Biochemist: The target is a HigA family addiction module antidote protein from Pelistega suis: MLMHNPPPPCDILREDVLPGLNMTVTEFARHLGYSREAMSRTLHGRTPITAQMAWRLEQAGISTAEMWLNLQMKYDLWQLKYQKSDVNIQPIKMLELA

The starting nanobody, numbered sequentially along its chain, is: QVQLVESGGGLVQAGDSLRLSCAASGLTSRISRMGWFRQAPGREREFVASIIVMLDLKYGTDSVKGRFAISRDNAKNTMYLQMNSLKPEDTAVYYCAAVLRSRGASKYQYWGQGTQVTVSS

Predicted starting complex, target first:
Amino acid sequence: MLMHNPPPPCDILREDVLPGLNMTVTEFARHLGYSREAMSRTLHGRTPITAQMAWRLEQAGISTAEMWLNLQMKYDLWQLKYQKSDVNIQPIKMLELA
Amino acid sequence: QVQLVESGGGLVQAGDSLRLSCAASGLTSRISRMGWFRQAPGREREFVASIIVMLDLKYGTDSVKGRFAISRDNAKNTMYLQMNSLKPEDTAVYYCAAVLRSRGASKYQYWGQGTQVTVSS
């Protein structure tokens, strides 16, 4: 499925998952083995969902690690595609017959 | 705006099964989460089960675990609660509820009018 303007995965965790599980940030963090502060940074988009966190989410039964990493990757790429770049990168010419 | 209509309630005997339906209409594509709640006379409304639509992630409270199952048919915009092995203590008005994406709110915003489930011993 092609995702246009995907939501940041932290929003899905904060706005859907935690309330759907009826869990506080502190309870959720403890279950996944993180401090409340570390969990809060991810839930508010200050740090990305890492491979380790995605794996722990899967172990807890919260979708698959691949799904979380895929969402994070698509979100990050979407942000880069539509942000103004300070660096102009040209294709590398791999073969020339001149 | 979303409108929710429950159906499938009724009078049954202990041990029976019922399937509740919650038909959603309106801005249904923006629903991020749906849930079932119940309220017995003289008691506070309590959470029963929820589904996170995008993830198809389902969660149910301990008192119904193994007996009730939540599901959703995206094509019909209808959520279901399959209730098996019903007990007299499951007697309540059952409400479906929904949360719309992109408001930043975690609380259920839209509620149905409820359907009565009565389980006689």

Which site are we looking at?

Structural biologist: Mainly the target's helical stretch from Ile12 to Leu21, with nearby loops and residues from Gly61 to Leu71. All structures and binding outcomes here are computational predictions, not lab measurements. The model cannot place the starting nanobody reliably.

Biochemist: What does L55R, in CDR2, do?

Structural biologist: It ranks lower than the start. A hydrophobic side chain becomes charged, but with neither design confidently placed, contacts cannot explain the drop.

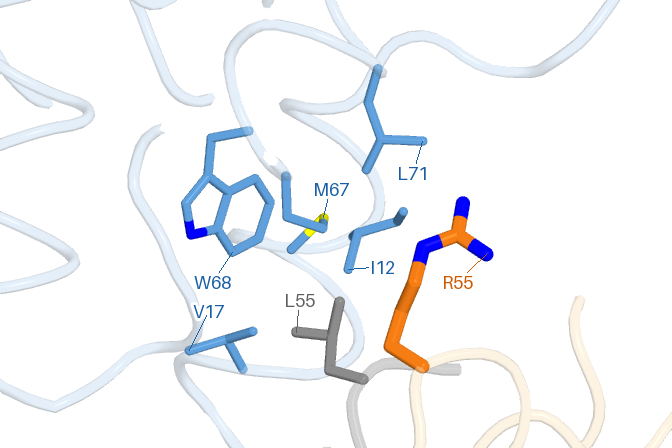
L55R near the target's Ile12, Val17 and Trp68, with the old side chain gray, the new one orange and target residues blue. Each close-up shows one of several predicted models, with close polar atoms joined by dashes; the discussion ignores those that don't recur across predictions.

Biochemist: And R33H, in CDR1?

Structural biologist: Predicted binding is about unchanged. Histidine is shorter and mostly neutral, but the pose remains uncertain, and we keep the starting design.

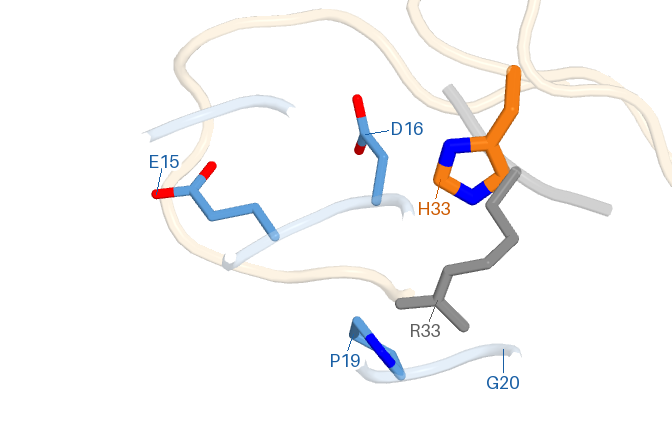
R33H with the target's Glu15, Asp16 and Pro19.

Biochemist: How does I52N, in CDR2, fare?

Structural biologist: It is predicted to diminish binding. The position may prefer a nonpolar side chain to an amide, though there is no dependable pose to check that against.

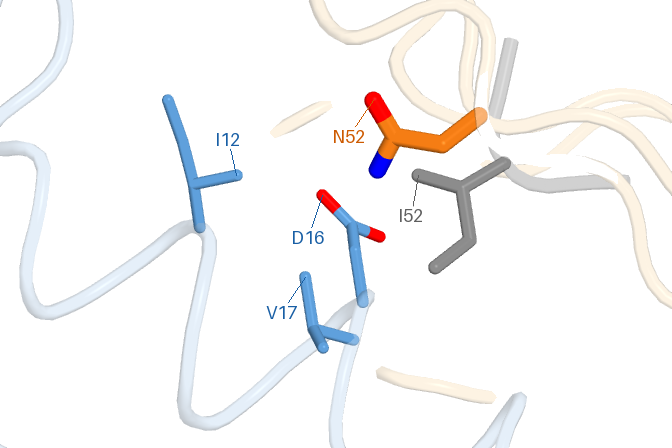
I52N with the target's Ile12, Asp16 and Val17.

Biochemist: What about V99A, in CDR3?

Structural biologist: That variant ranks higher and becomes the best design so far. The nanobody now settles into a pose, yet its Ala99 makes no consistent contact with the target. The effect may be indirect, perhaps through how CDR3 sits.

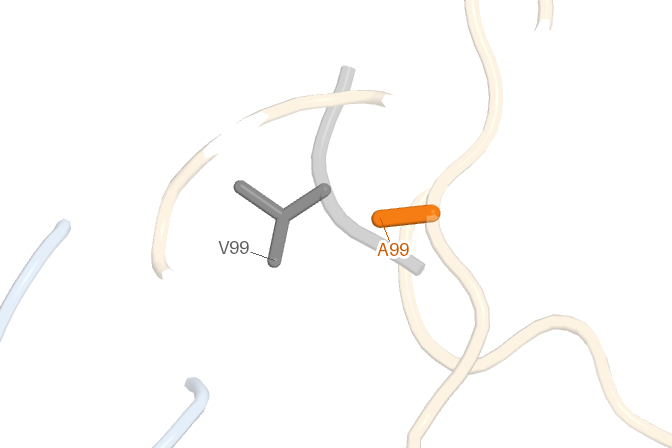
V99A, with no target residue close enough to be drawn.

Biochemist: Suppose we add I52M+M54F, both in CDR2.

Structural biologist: Predicted binding is improved, and both mutations carry forward. Ile52 lay against the target's Asp16 and Val17, and Met52 also reaches Gly20. Position 54 keeps the target's Ile12 while trading Met3 and Pro7 for Leu71, nonpolar company that should suit an aromatic ring. The binder's Arg33 loses its salt bridge to the target's Asp16. This variant cannot divide the credit between the mutations.

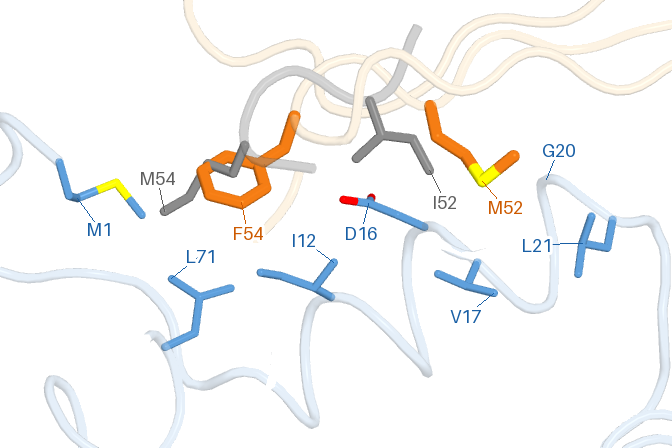
I52M+M54F with the target's Ile12, Asp16, Val17, Gly20 and Leu71.

Biochemist: What happens with R33V?

Structural biologist: It is predicted to boost binding greatly, giving a new best design so far. Arg33 hydrogen-bonded to the backbone of the target's Glu15 and touched Asp16 and Pro19, whereas Val33 keeps only Pro19. Meanwhile, the binder's Ser32 switches its hydrogen bond from Asp16 to the Glu15 backbone, its Ser106 meets Arg14, and its Tyr108 bonds to the Pro19 backbone. A compact, nonpolar side chain plausibly suits the proline ring and lets neighboring residues settle in.

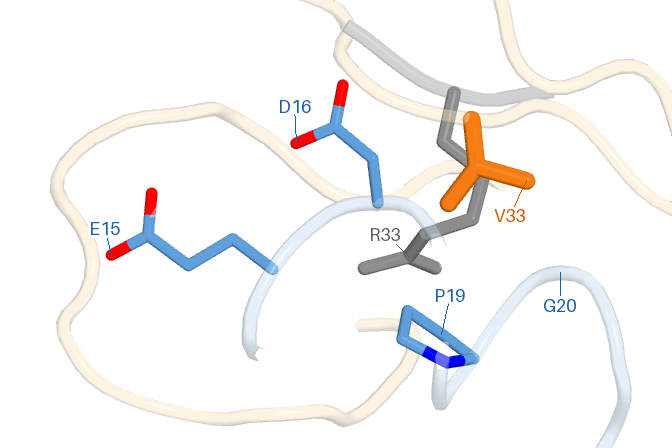
R33V with the target's Glu15, Asp16, Pro19 and Gly20.

Biochemist: And K107R, in CDR3?

Structural biologist: It ranks about level with the best design so far, so Lys107 stays. The lysine has no lasting target contact, and arginine only grazes the target's Pro19, as expected of a conservative swap at the periphery.

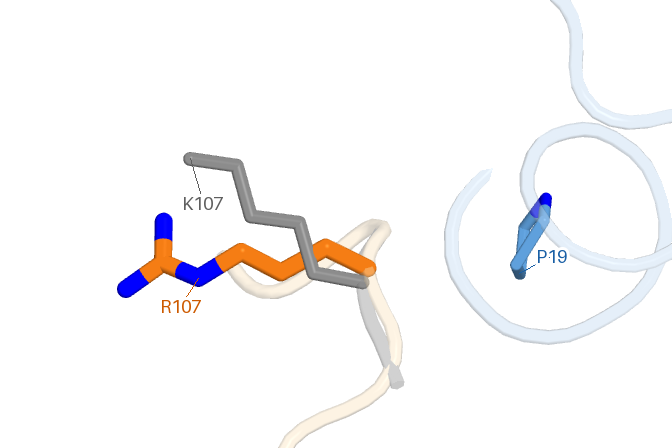
K107R with the target's Pro19.

Biochemist: What does R101V do in the same loop?

Structural biologist: That variant is far less likely to bind, by the model. The binder's Arg101 rests against the target's Pro7 and forms a salt bridge with Asp16. Valine has neither the reach nor the charge, and the pose becomes uncertain, suggesting that the arginine anchors the complex.

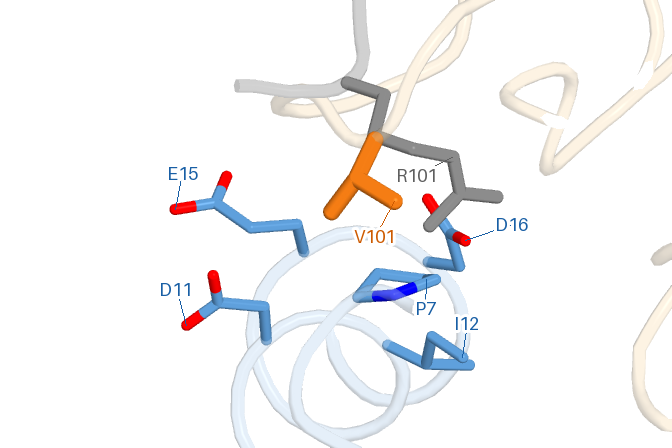
R101V with the target's Pro7, Asp11, Glu15 and Asp16.

Biochemist: How about L57I+Y59N, in CDR2?

Structural biologist: Predicted binding is sharply reduced. Leu57 touched the target's Ile62 and Tyr59 its Leu21, but neither replacement holds a contact. The nanobody shifts, and its Ser32, Val33 and Phe47 lose their links to Glu15, Pro19 and Asn22. New contacts from its Leu55 to Val17, and its Arg101 to Asp11 and Glu15, evidently do not compensate. Either mutation could be responsible.

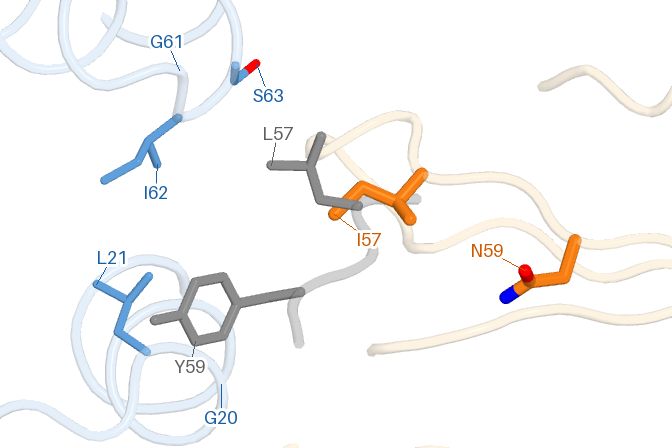
L57I+Y59N with the target's Leu21, Ile62 and Ser63.

Biochemist: And L57I alone?

Structural biologist: Predicted binding holds roughly steady, and we keep Leu57. Isoleucine retains the target's Ile62 and adds Ser63, while the binder's Met52 gains Leu21. This similar aliphatic side chain is tolerated, which points to Y59N, alone or in combination, for the pair's drop.

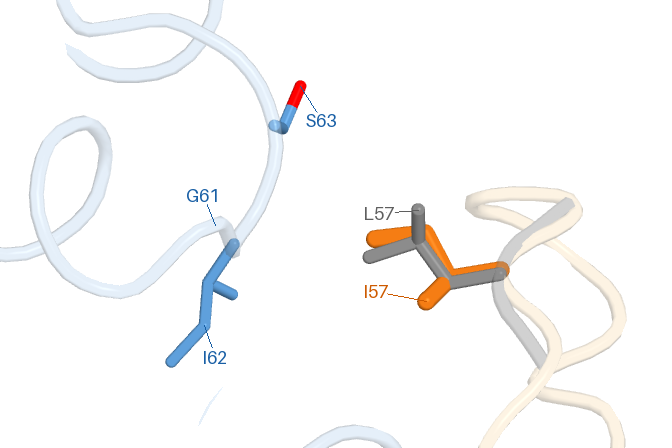
L57I with the target's Gly61, Ile62 and Ser63.

Biochemist: What about L57F?

Structural biologist: It ranks lower. Phenylalanine gives up leucine's contact with the target's Ile62 and merely brushes Gly61, although the binder's Met52 again gains Leu21. I infer that the rigid ring fits here less well than either branched aliphatic side chain.

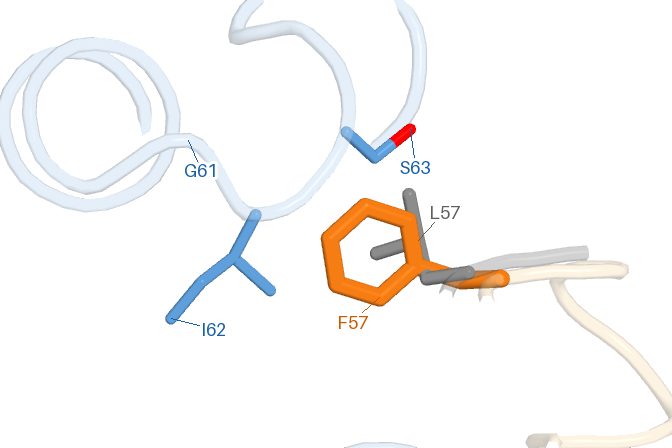
L57F with the target's Gly61, Ile62 and Ser63.

Biochemist: How does S102I, in CDR3, compare?

Structural biologist: It is predicted to diminish binding. The backbone of the binder's Ser102 hydrogen-bonds to the target's Glu15, which Ile102 scarcely reaches. The binder's Val33 gains Asp16 and Gly20, apparently too little in exchange. Since the lost bond is a backbone one, the bulkier side chain may be altering how the loop lies.

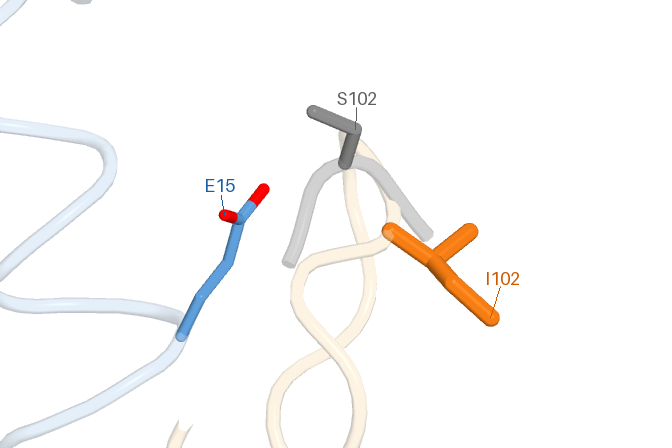
S102I with the target's Glu15.

Biochemist: And Y59N+R103K, spanning CDR2 and CDR3?

Structural biologist: That pair ranks far lower, and the model can no longer place the nanobody reliably. Beforehand, the binder's Tyr59 lay against the target's Leu21, while its Arg103 only skimmed Glu15. Both variants containing Y59N fall steeply, so I suspect that a small amide cannot replace the ring against leucine. Neither variant isolates that mutation, though.

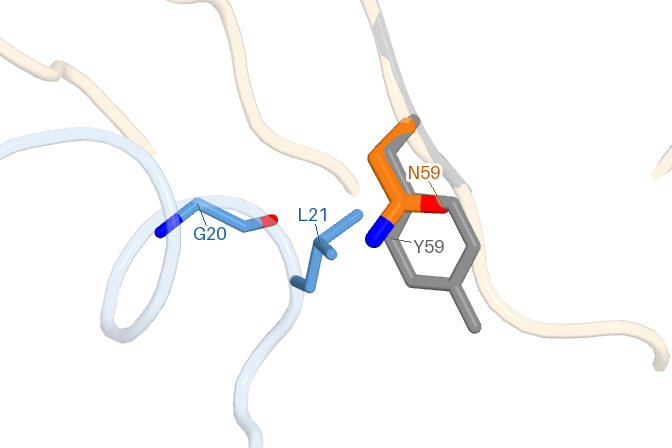
Y59N with the target's Gly20 and Leu21, the variant laid onto the earlier design's pose.

Biochemist: What does Y108G, in CDR3, do?

Structural biologist: Predicted binding is essentially unchanged, and Tyr108 stays. Glycine gives up the tyrosine's packing and hydrogen bond with the target's Pro19. The binder also loses its Gly104 bond to Glu15 and its Ser106 contact with Arg14, while its Met52 gains Leu21. The contacts do not explain why these losses cost so little.

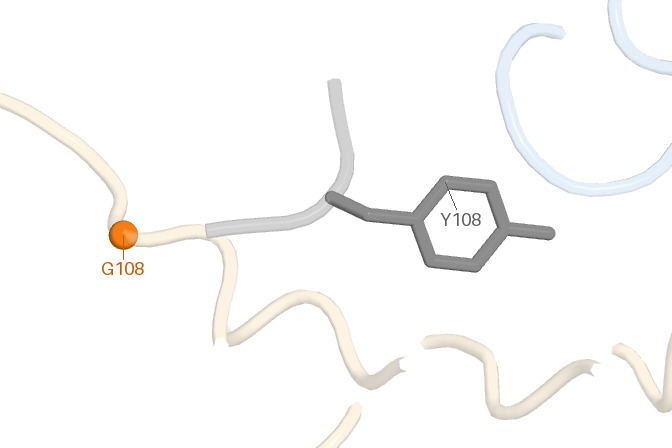
Y108G, with the old binder laid onto the new pose and no target residue close enough to be drawn.

Biochemist: What about M52I, restoring the original residue?

Structural biologist: The model finds it much less likely to bind. Both side chains touch the target's Asp16, Val17 and Gly20, and the binder's Val33 even gains Asp16, so the contacts alone give no explanation. Flexible, unbranched methionine may simply fit the helix better. This does show that Met52 matters to the prediction in the current design, while Phe54's own share remains unknown.

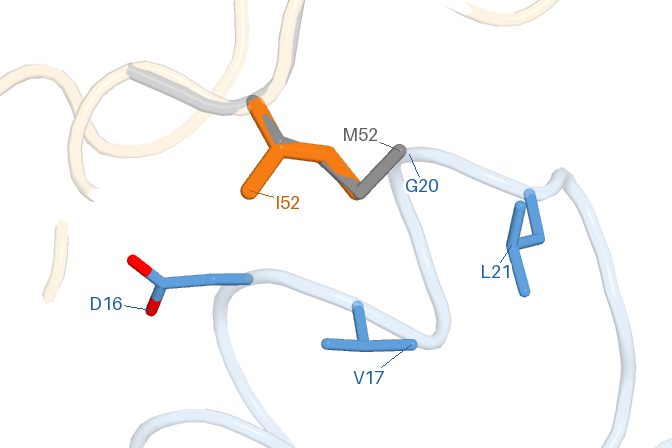
M52I with the target's Asp16, Val17, Gly20 and Leu21.

Biochemist: And S32R, in CDR1?

Structural biologist: Predicted binding is greatly reduced. Arginine replaces serine's hydrogen bond to the target's Glu15 backbone with salt bridges to Asp11, Glu15 and Asp16, but the pose shifts. The binder's Val33 loses Pro19, its Phe47 loses Asn22, and its Ser50 loses a bond to the Gly20 backbone, while its Leu55 picks up Ser63. Accommodating the long side chain seems to cost more than the charge pairing returns.

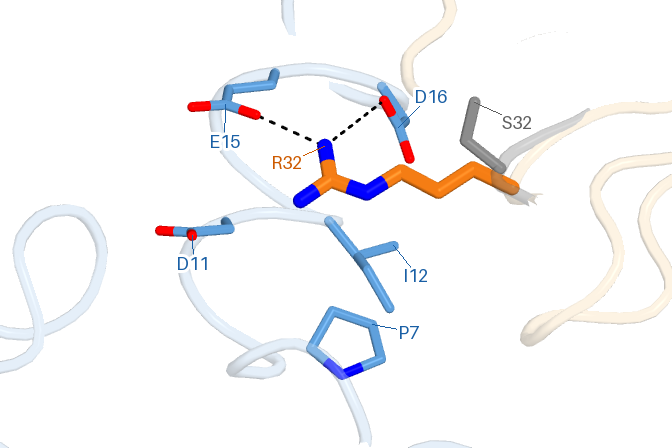
S32R with the target's Asp11, Glu15 and Asp16, the old binder laid onto the new pose.

Biochemist: Which design comes out best overall?

Structural biologist: The one carrying R33V+I52M+M54F+V99A, which ranks far above the start and has a confidently predicted interface: QVQLVESGGGLVQAGDSLRLSCAASGLTSRISVMGWFRQAPGREREFVASIMVFLDLKYGTDSVKGRFAISRDNAKNTMYLQMNSLKPEDTAVYYCAAALRSRGASKYQYWGQGTQVTVSS

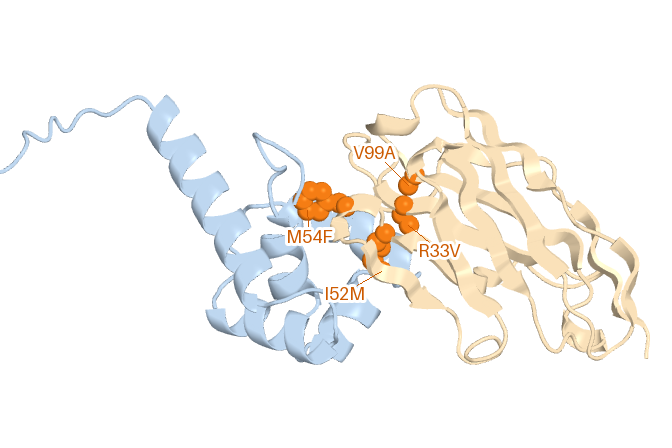
The final complex, with the target pale blue, the binder pale orange and side chains that differ from the start as orange spheres.

Biochemist: So what does this target want from a binder?

Structural biologist: The predictions favor a largely hydrophobic CDR2 beside a few well-placed polar contacts. The binder's Met52 lies along the target's Asp16, Val17 and Gly20. Its Phe54 and Leu55 cover the nonpolar patch around Ile12, Trp68 and Leu71, though their individual contributions are less certain. Position 57 takes leucine or isoleucine against the target's Ile62, and position 59 probably needs its ring against Leu21.

Elsewhere, they favor compact Val33 against the target's Pro19, Arg101 paired with its Asp16, and small serines at 32 and 102 bonding to its Glu15. Alanine is preferred to valine at 99, away from the interface, while 107 and 108 tolerate the changes tried.

By the model, avoid removing Arg101, putting isoleucine or asparagine at 52, or adding bulk at 32, 57 or 102. The target's acidic residues do not welcome arginine everywhere, and extra salt bridges can be a poor trade when they displace the rest of the interface.